Reading a minibinder interface on a DUF5018 protein

The target is a DUF5018 domain-containing protein from Pseudalgibacter alginicilyticus, or possibly one domain of it: MDIIIKNIKIMKNIKNILFFLLTIVMFSSCEPRVELDRGQWGNNSDLINVLLYVYEFDEHELQEFYDTGELTPSVRKVQRGTGVNIDDINHTASIDLPAAYSLVDDVVVIAVQHHGTLVEPLNGAPTMGLPADLTGGSYTYRIHSADGNYTDWVITVNQL

The starting design is a 63-residue minibinder with three helices: QRLYERYLDAYMSSSKSRFYIRLLFILQELQEAKREGDPEEAEELKEEAREAIREYWEERAAQ

Here is the predicted structure of the unmutated complex.
């Protein structure tokens, strides 16, 4: 019985994810809000910034929820990455996670700011924006430009 | 299921990250149960979250 109930919950979550993705595709047929100058951002695939977010729960919120069953605790997603270095010539970047935090013990998310249209993980690099195992050292991401070109960026995550 | 299992596999060796991931998924399910108007599932998920918190505190205290 518990396996059947769990499968139903999993199917609900998958359905919501698929519906969200389908909605994005349907909206892509809408006219652009702004007609872009073809030369303005057409070939731009620049990496602007790298970010490491750490998920944090407040212990007082956990205690209150545990005691009362009320006031559902909220997760905070807090930027804790430091020492960002971006090399525009070699298309490499690095970011440090301070020693107060752990790529193994904490829930960590990598994200970037960029001028492209899409960031594609290559060779099994972690999906940006979602919790991931970032202990692999370096990852390759393809930043696509609006004109269909791209630049491959190697991003290194260092644990201080 | 695939995302949930992959996250748990990535964090199986750390009690803090396993707890955080477990709690995040329980709380997400709790919000969905509230949105769907399923109070029995919502109460079950509240108890599951409280148990996860208790287990984490017990593990942390044993270290």
């Amino acid at each position: 019985m518990d396996i059947i109930i769990k499968n139903i919950k999993i199917m609900k979550n998958i359905k919501n994810i698929l519906f969200f993705l389908l909605t994005i595709v349907m909206f892509s047929s809408c006219e652009p809000r702004v007609e872009l100058d073809r030369g303005q951002w057409g070939n731009n695939s620049d990496l602007i910034n790298v970010l490491l977010y750490v998920y944090e729960f407040d212990e007082h919120e956990l205690q209150e929820f545990y005691d009362t069953g009320e006031l559902t605790p909220s997760v905070r997603k807090v930027q804790r990455g430091t020492g960002v270095n971006i090399d525009d010539i070699n298309h490499t970047a690095s970011i440090d996670l301070p020693a107060a935090y752990s790529l193994v013990d904490d829930v960590v998310v990598i994200a970037v700011q960029h001028h492209g249209t899409l960031v594609e993980p290559l060779n099994g690099a972690p999906t940006m924006g979602l919790p991931a195992d970032l202990t692999g050292g370096s990852y390759t991401y393809r930043i696509h430009s609006a004109d269909g070109n791209y630049t491959d960026w190697v991003i290194t995550v260092n644990q201080l | 299921q695939r995302l949930y299992e992959r996250y748990l596999d990535a964090y199986m060796s750390s009690s803090k990250s396993r707890f955080y991931i477990r709690l995040l998924f329980i709380l997400q399910e709790l919000q969905e149960a509230k949105r769907e108007g399923d109070p029995e599932e919502a109460e079950e998920l509240k108890e599951e979250a409280r148990e996860a918190i208790r287990e984490y505190w017990e593990e942390r205290a044993a270290q």

The site includes a helical patch on the target (Leu62, Phe65, Tyr66), strand and loop residues around Tyr55, Phe57 and Pro73, and a loop from Gly124 to Asp133. The binder's third helix lies on the helical patch, its second against Tyr55 and Phe57, and its first near Pro131. All structures and outcomes here are computed, with no experimental confirmation.

Each trial is compared with the reference, the best design so far, and its substitutions are carried forward only if it improves on it. Substitutions are always in the binder.

1. What is the impact of Y20R with L30A? Predicted binding strength decreases. In helix 2, the binder's Tyr20 lies against target Tyr55, Glu56, Phe57 and Val107. Arginine keeps only Phe57 and adds a salt bridge to target Asp106, probably poor compensation for the ring's broad packing. Ala30 drops a faint contact, and the binder shifts.

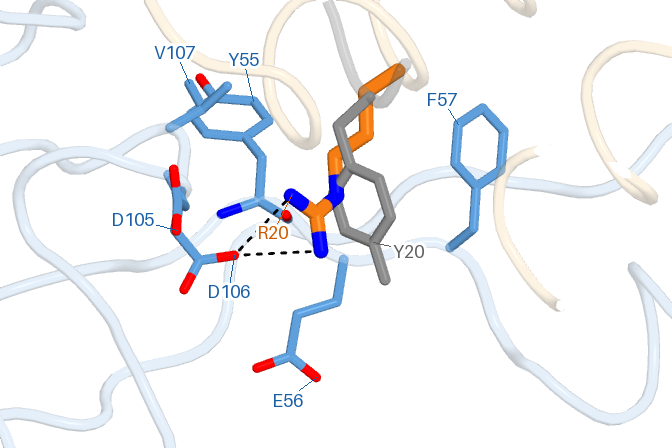
Y20R near target Tyr55, Phe57 and Asp106, with the old side chain gray, the new one orange and target residues blue. Here and below, any dashes link polar atoms that lie close in one sampled model; the text counts only contacts that most of the models share.

2. Are L24H and R50Y bad news for binding? Yes, the prediction is worse. The binder's Leu24 fits against target Tyr55, Phe57 and Val75, whereas the more polar histidine finds no stable partner. Binder Tyr50, in helix 3, still covers target Phe65 and Tyr66. The pose moves, and position 24 is the likelier cause.

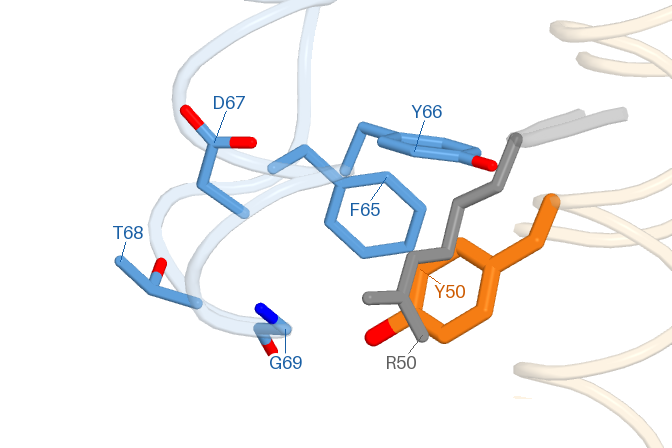
R50Y beside target Phe65, Tyr66 and Gly69.

3. Does L3P improve or worsen binding? Neither; the prediction looks neutral. Near the start of helix 1, leucine grazes target Ile17 and proline rests against it. Helices generally tolerate proline in their first turn.

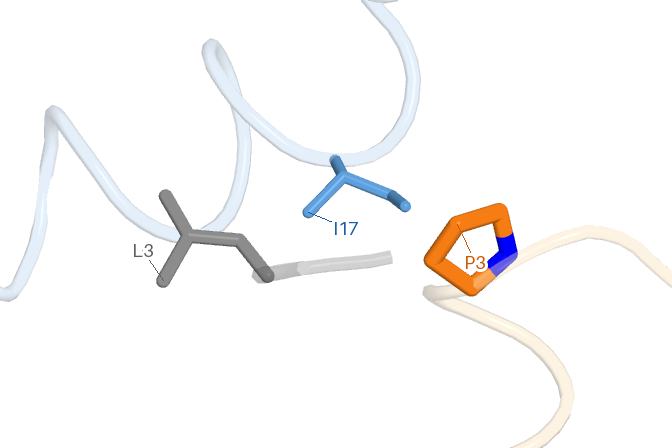
L3P near target Ile17, with the old binder laid onto the new pose.

4. Does S13T compromise binding? No, predicted binding is intact. Serine and threonine in this binder loop both only brush target Val104, so the extra methyl group appears to add little.

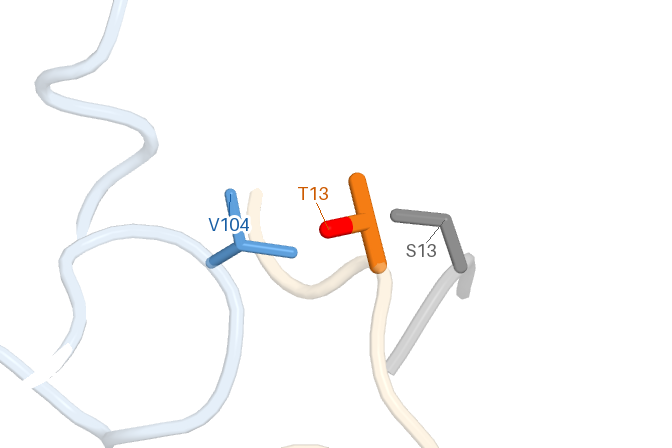
S13T near target Val104, with the old binder laid onto the new pose.

5. How do L27Q and E32S affect binding strength? It is predicted to fall. The binder's Leu27, in helix 2, contacts target Phe57, Thr72 and Pro73. Glutamine keeps Thr72 and hydrogen-bonds to the Pro73 backbone, but seems to sacrifice useful nonpolar packing. Binder Ser32 loses only a marginal contact with target Asn16.

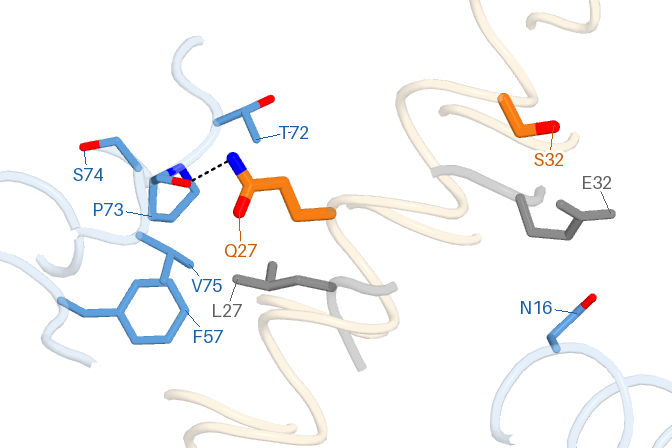
L27Q and E32S with target Asn16, Phe57, Thr72 and Pro73.

6. Is I53L bad news? Yes, modelled binding weakens. From helix 3, isoleucine reaches target Leu62, Phe65 and Tyr66, while leucine misses Phe65. The two are equal in size and similarly hydrophobic, so shape probably matters here.

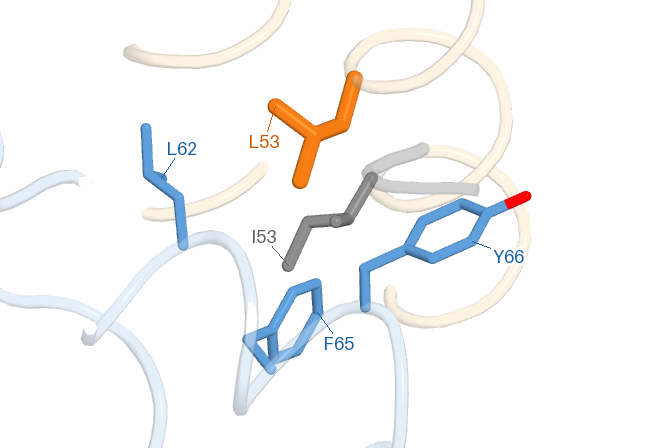
I53L against target Leu62, Phe65 and Tyr66.

7. Can you tell whether L24I helps or hurts? It improves predicted binding and joins the reference. Isoleucine retains leucine's contacts with target Tyr55, Phe57 and Val75 and adds target Phe20. Branching closer to the backbone may suit this aromatic surface.

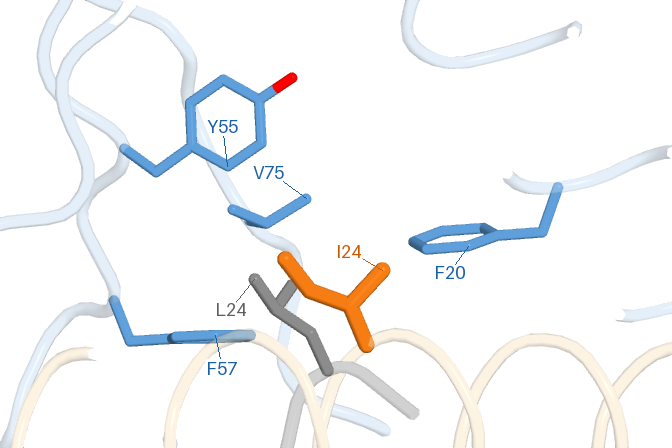
L24I among target Phe20, Tyr55, Phe57 and Val75.

8. Do L3P and M12V together compromise binding? They don't; they strengthen it in the prediction, and both are kept. Binder Pro3 has no lasting contact. In the loop, Val12 lightly meets target Pro131, Ala132 and Asp133, where methionine engaged nothing, and neighbouring binder Tyr11 gains target Gly124 and Ala125. Since L3P was neutral earlier, valine may be responsible, by repositioning this segment.

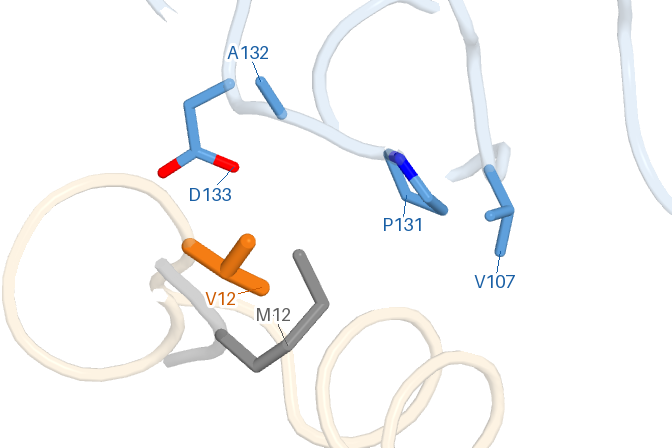
M12V beside target Pro131, Ala132 and Asp133.

9. What is the impact of Y4W with I21V? Computed binding strength increases, and both enter the reference. Binder position 4 stays off the target, and position 21 touches target Pro131 with either side chain. Binder Val12 settles onto Pro131 too, but the contacts do not clearly explain the gain.

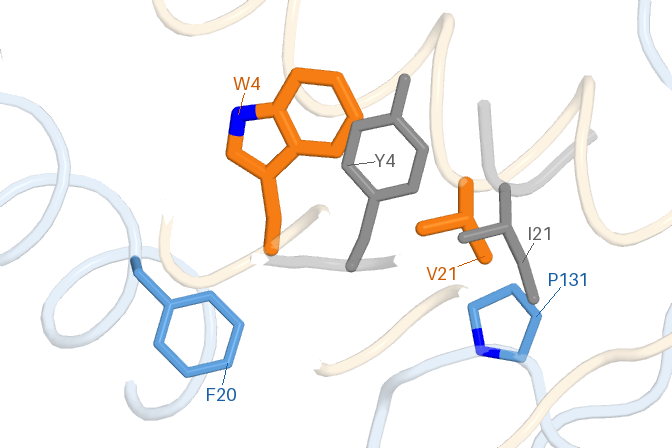
I21V and Y4W with target Phe20 and Pro131.

10. Do Y11H and R54K spell trouble? No, the prediction is about unchanged. The binder's Tyr11 lies along target Gly124, Ala125 and Pro126 and hydrogen-bonds to the Gly124 backbone. Histidine keeps Pro126 and a backbone-to-backbone bond with target Asp133, which may be enough. Binder Lys54 leans on target Tyr66 as arginine did.

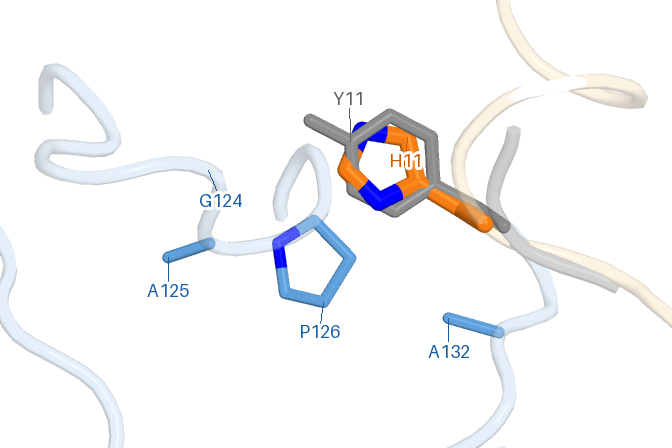
Y11H beside target Gly124, Ala125 and Pro126.

11. Do L27M and E36I improve or worsen binding? Neither, in the model. Binder Met27 preserves leucine's contacts with target Thr72 and Pro73 and also reaches Phe65, suggesting that another nonpolar chain can serve. Binder position 36 remains outside the interface.

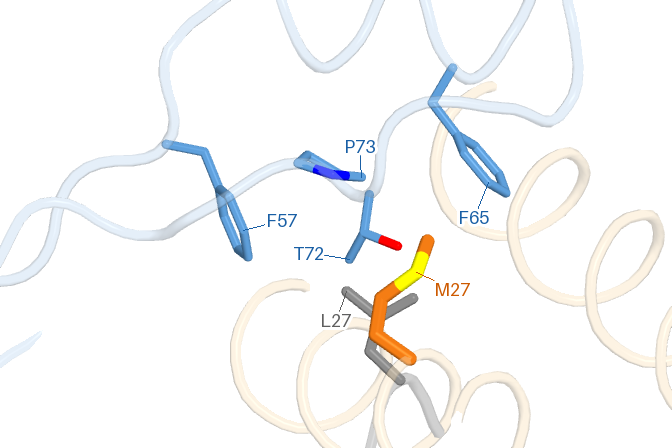
L27M near target Phe65, Thr72 and Pro73.

12. Is binding compromised by Y11K with K46L? No, it is predicted to hold. Binder Lys11 touches target Gly124 and retains the backbone bond to Asp133. In helix 3, Leu46 trades lysine's salt bridge with target Glu70 for packing against Phe65 and Gly69. Neither the ring nor the bridge looks essential.

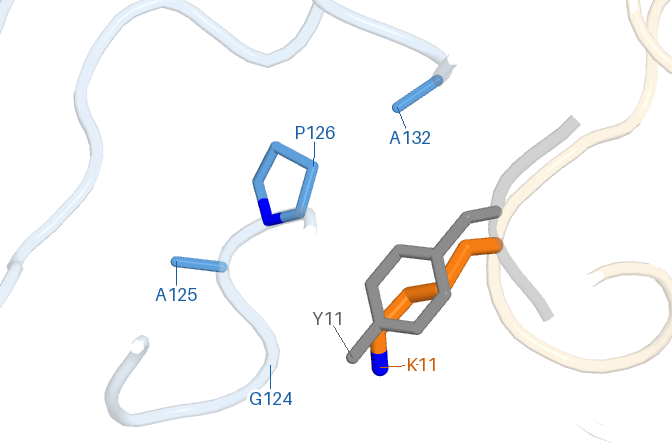
Y11K beside target Gly124, Ala125 and Pro126.

13. What do I24V and E41Q do to binding strength? Predicted strength drops sharply. Binder Val24 keeps target Phe57 and picks up target Phe27 but loses Tyr55, while binder Phe25 parts from target Leu130. Binder position 41 makes no contact either way, so the likely problem is that valine, one carbon smaller than isoleucine, underfills its place.

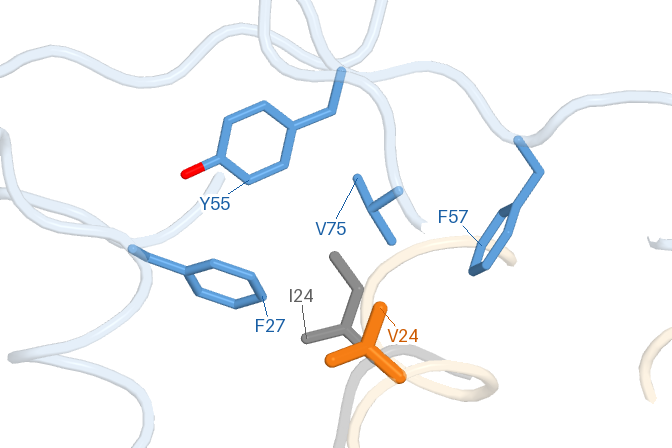
I24V among target Phe27, Tyr55 and Phe57.

14. Are S17R and I53S bad news? Yes, predicted binding is far worse. In helix 2, Arg17 forms hydrogen bonds to the backbone of target Val104 and Asp106, a stretch that serine barely reached. Binder Ser53, small and polar, keeps target Phe65 but gives up Leu62 and Tyr66, and the pose shifts. Given the result with I53L, position 53 is the stronger suspect, though arginine may contribute.

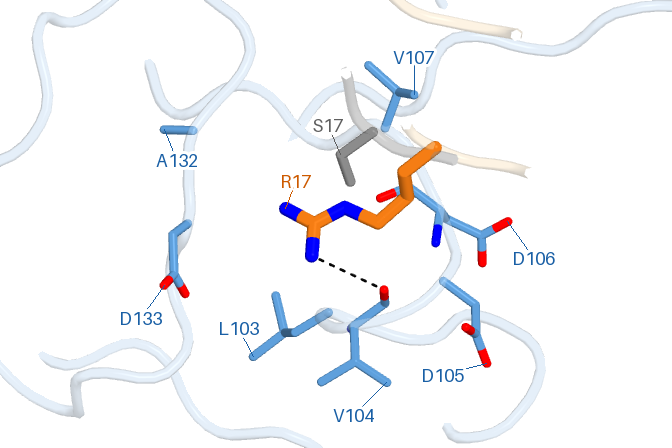
S17R beside target Val104, Asp105 and Asp106.

15. Do Y7P and Y11V help or hurt? They greatly worsen modelled binding. The binder's Tyr7 contacts target Phe20 and Leu130 and hydrogen-bonds to the Pro131 backbone; proline does none of this and may distort helix 1. Binder Val11 only skims target Ala132 and Asp133, losing the backbone bond that histidine and lysine preserved. The binder moves, and either substitution could be responsible.

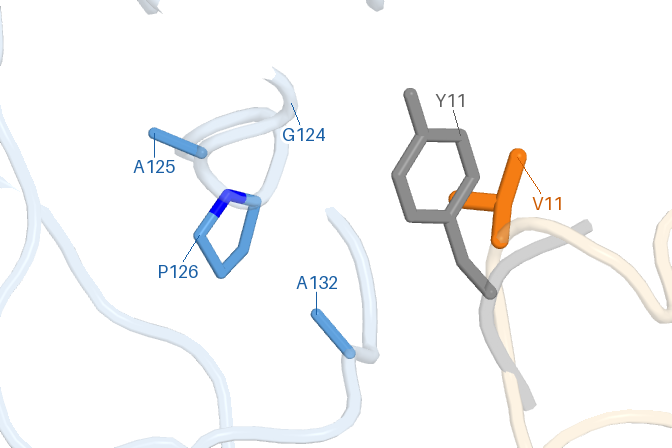
Y11V near target Gly124, Pro126 and Ala132.

16. Does R50Q compromise binding? No, computed binding is intact. Like arginine, glutamine lies against target Phe65 and Tyr66 and hydrogen-bonds to the Tyr66 backbone, adding a bond to that of Phe65. The positive charge seems dispensable.

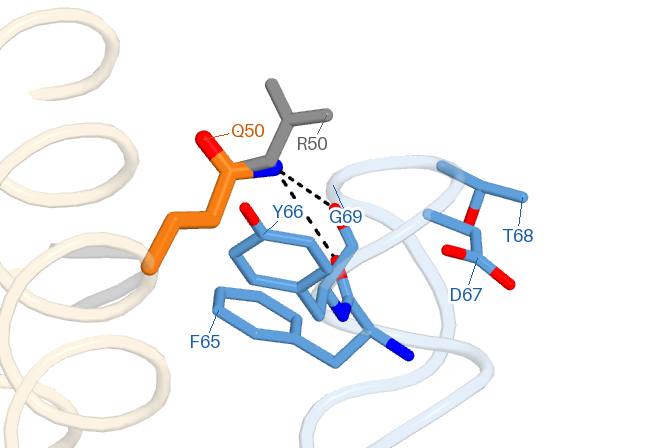
R50Q against target Phe65 and Tyr66.

17. What is the impact of Y11H with E44R? Predicted binding strength is essentially unaffected. Binder His11 again holds target Pro126 and the Asp133 backbone. The charge reversal at position 44, in helix 3, involves no steady contact with the target.

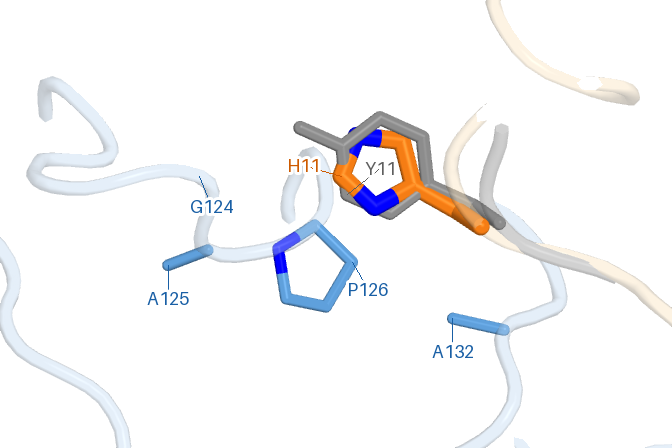
Y11H near target Ala125, Pro126 and Ala132.

18. Do L27D and E29A bode ill for binding? Yes, it is predicted to weaken. Binder Asp27 hydrogen-bonds to target Thr72 but abandons leucine's packing on Thr72 and Pro73, and the pose shifts. Binder position 29 touches nothing before or after. As with glutamine, a polar group seems a poor exchange at position 27.

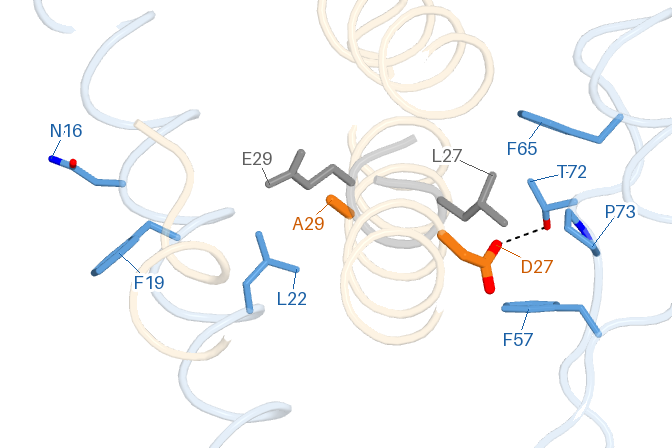
L27D and E29A with target Phe57, Thr72 and Pro73.

19. Do L27Q and K46P improve or worsen binding? They make the prediction much worse. Binder Gln27 still touches target Thr72 and Pro73, adding a hydrogen bond to the Pro73 backbone. Binder Pro46 loses the salt bridge to target Glu70, and the binder shifts. Leucine lost that bridge harmlessly, so proline disturbing helix 3 may be compounding a cost from glutamine.

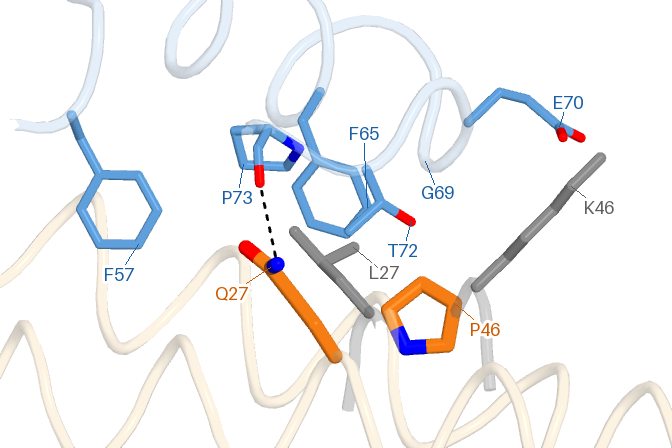
L27Q and K46P with target Phe65, Glu70, Thr72 and Pro73.

The best design comes from trial 9 and carries L3P, Y4W, M12V, I21V and L24I. It is predicted to bind far better than the start, with a confidently modelled interface: QRPWERYLDAYVSSSKSRFYVRLIFILQELQEAKREGDPEEAEELKEEAREAIREYWEERAAQ

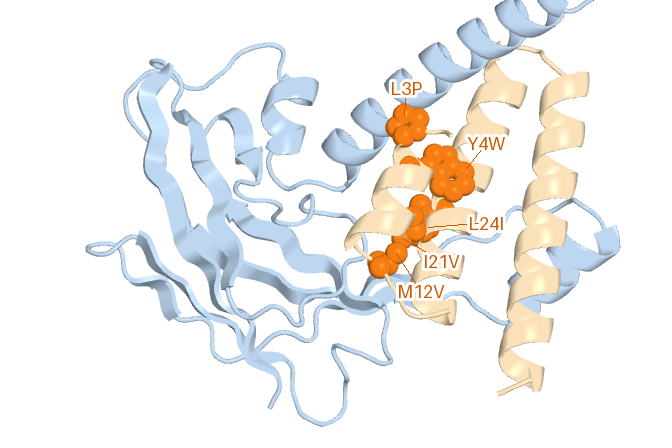
The final complex, with the target pale blue, the binder pale orange and side chains that differ from the start as orange spheres.

What does this target want? The predictions favor well-fitted hydrophobic side chains at the centre. On binder helix 2, that means tyrosine at 20 and isoleucine at 24 against target Tyr55 and Phe57, with leucine or methionine at 27 against Thr72 and Pro73. On helix 3, it means isoleucine at 53 against target Leu62, Phe65 and Tyr66, alongside binder Trp57, which is never varied. At the target loop around Pro131, the favored design has binder Tyr7 and valines at 12 and 21, though their separate contributions are unresolved.

The edges allow more choice: the binder tolerates histidine or lysine at 11, leucine at 46, glutamine at 50 and lysine at 54. The predictions argue against smaller side chains at 24 or 53, prolines well inside helices, and trading hydrophobic packing at 20 or 27 for a new hydrogen bond or salt bridge.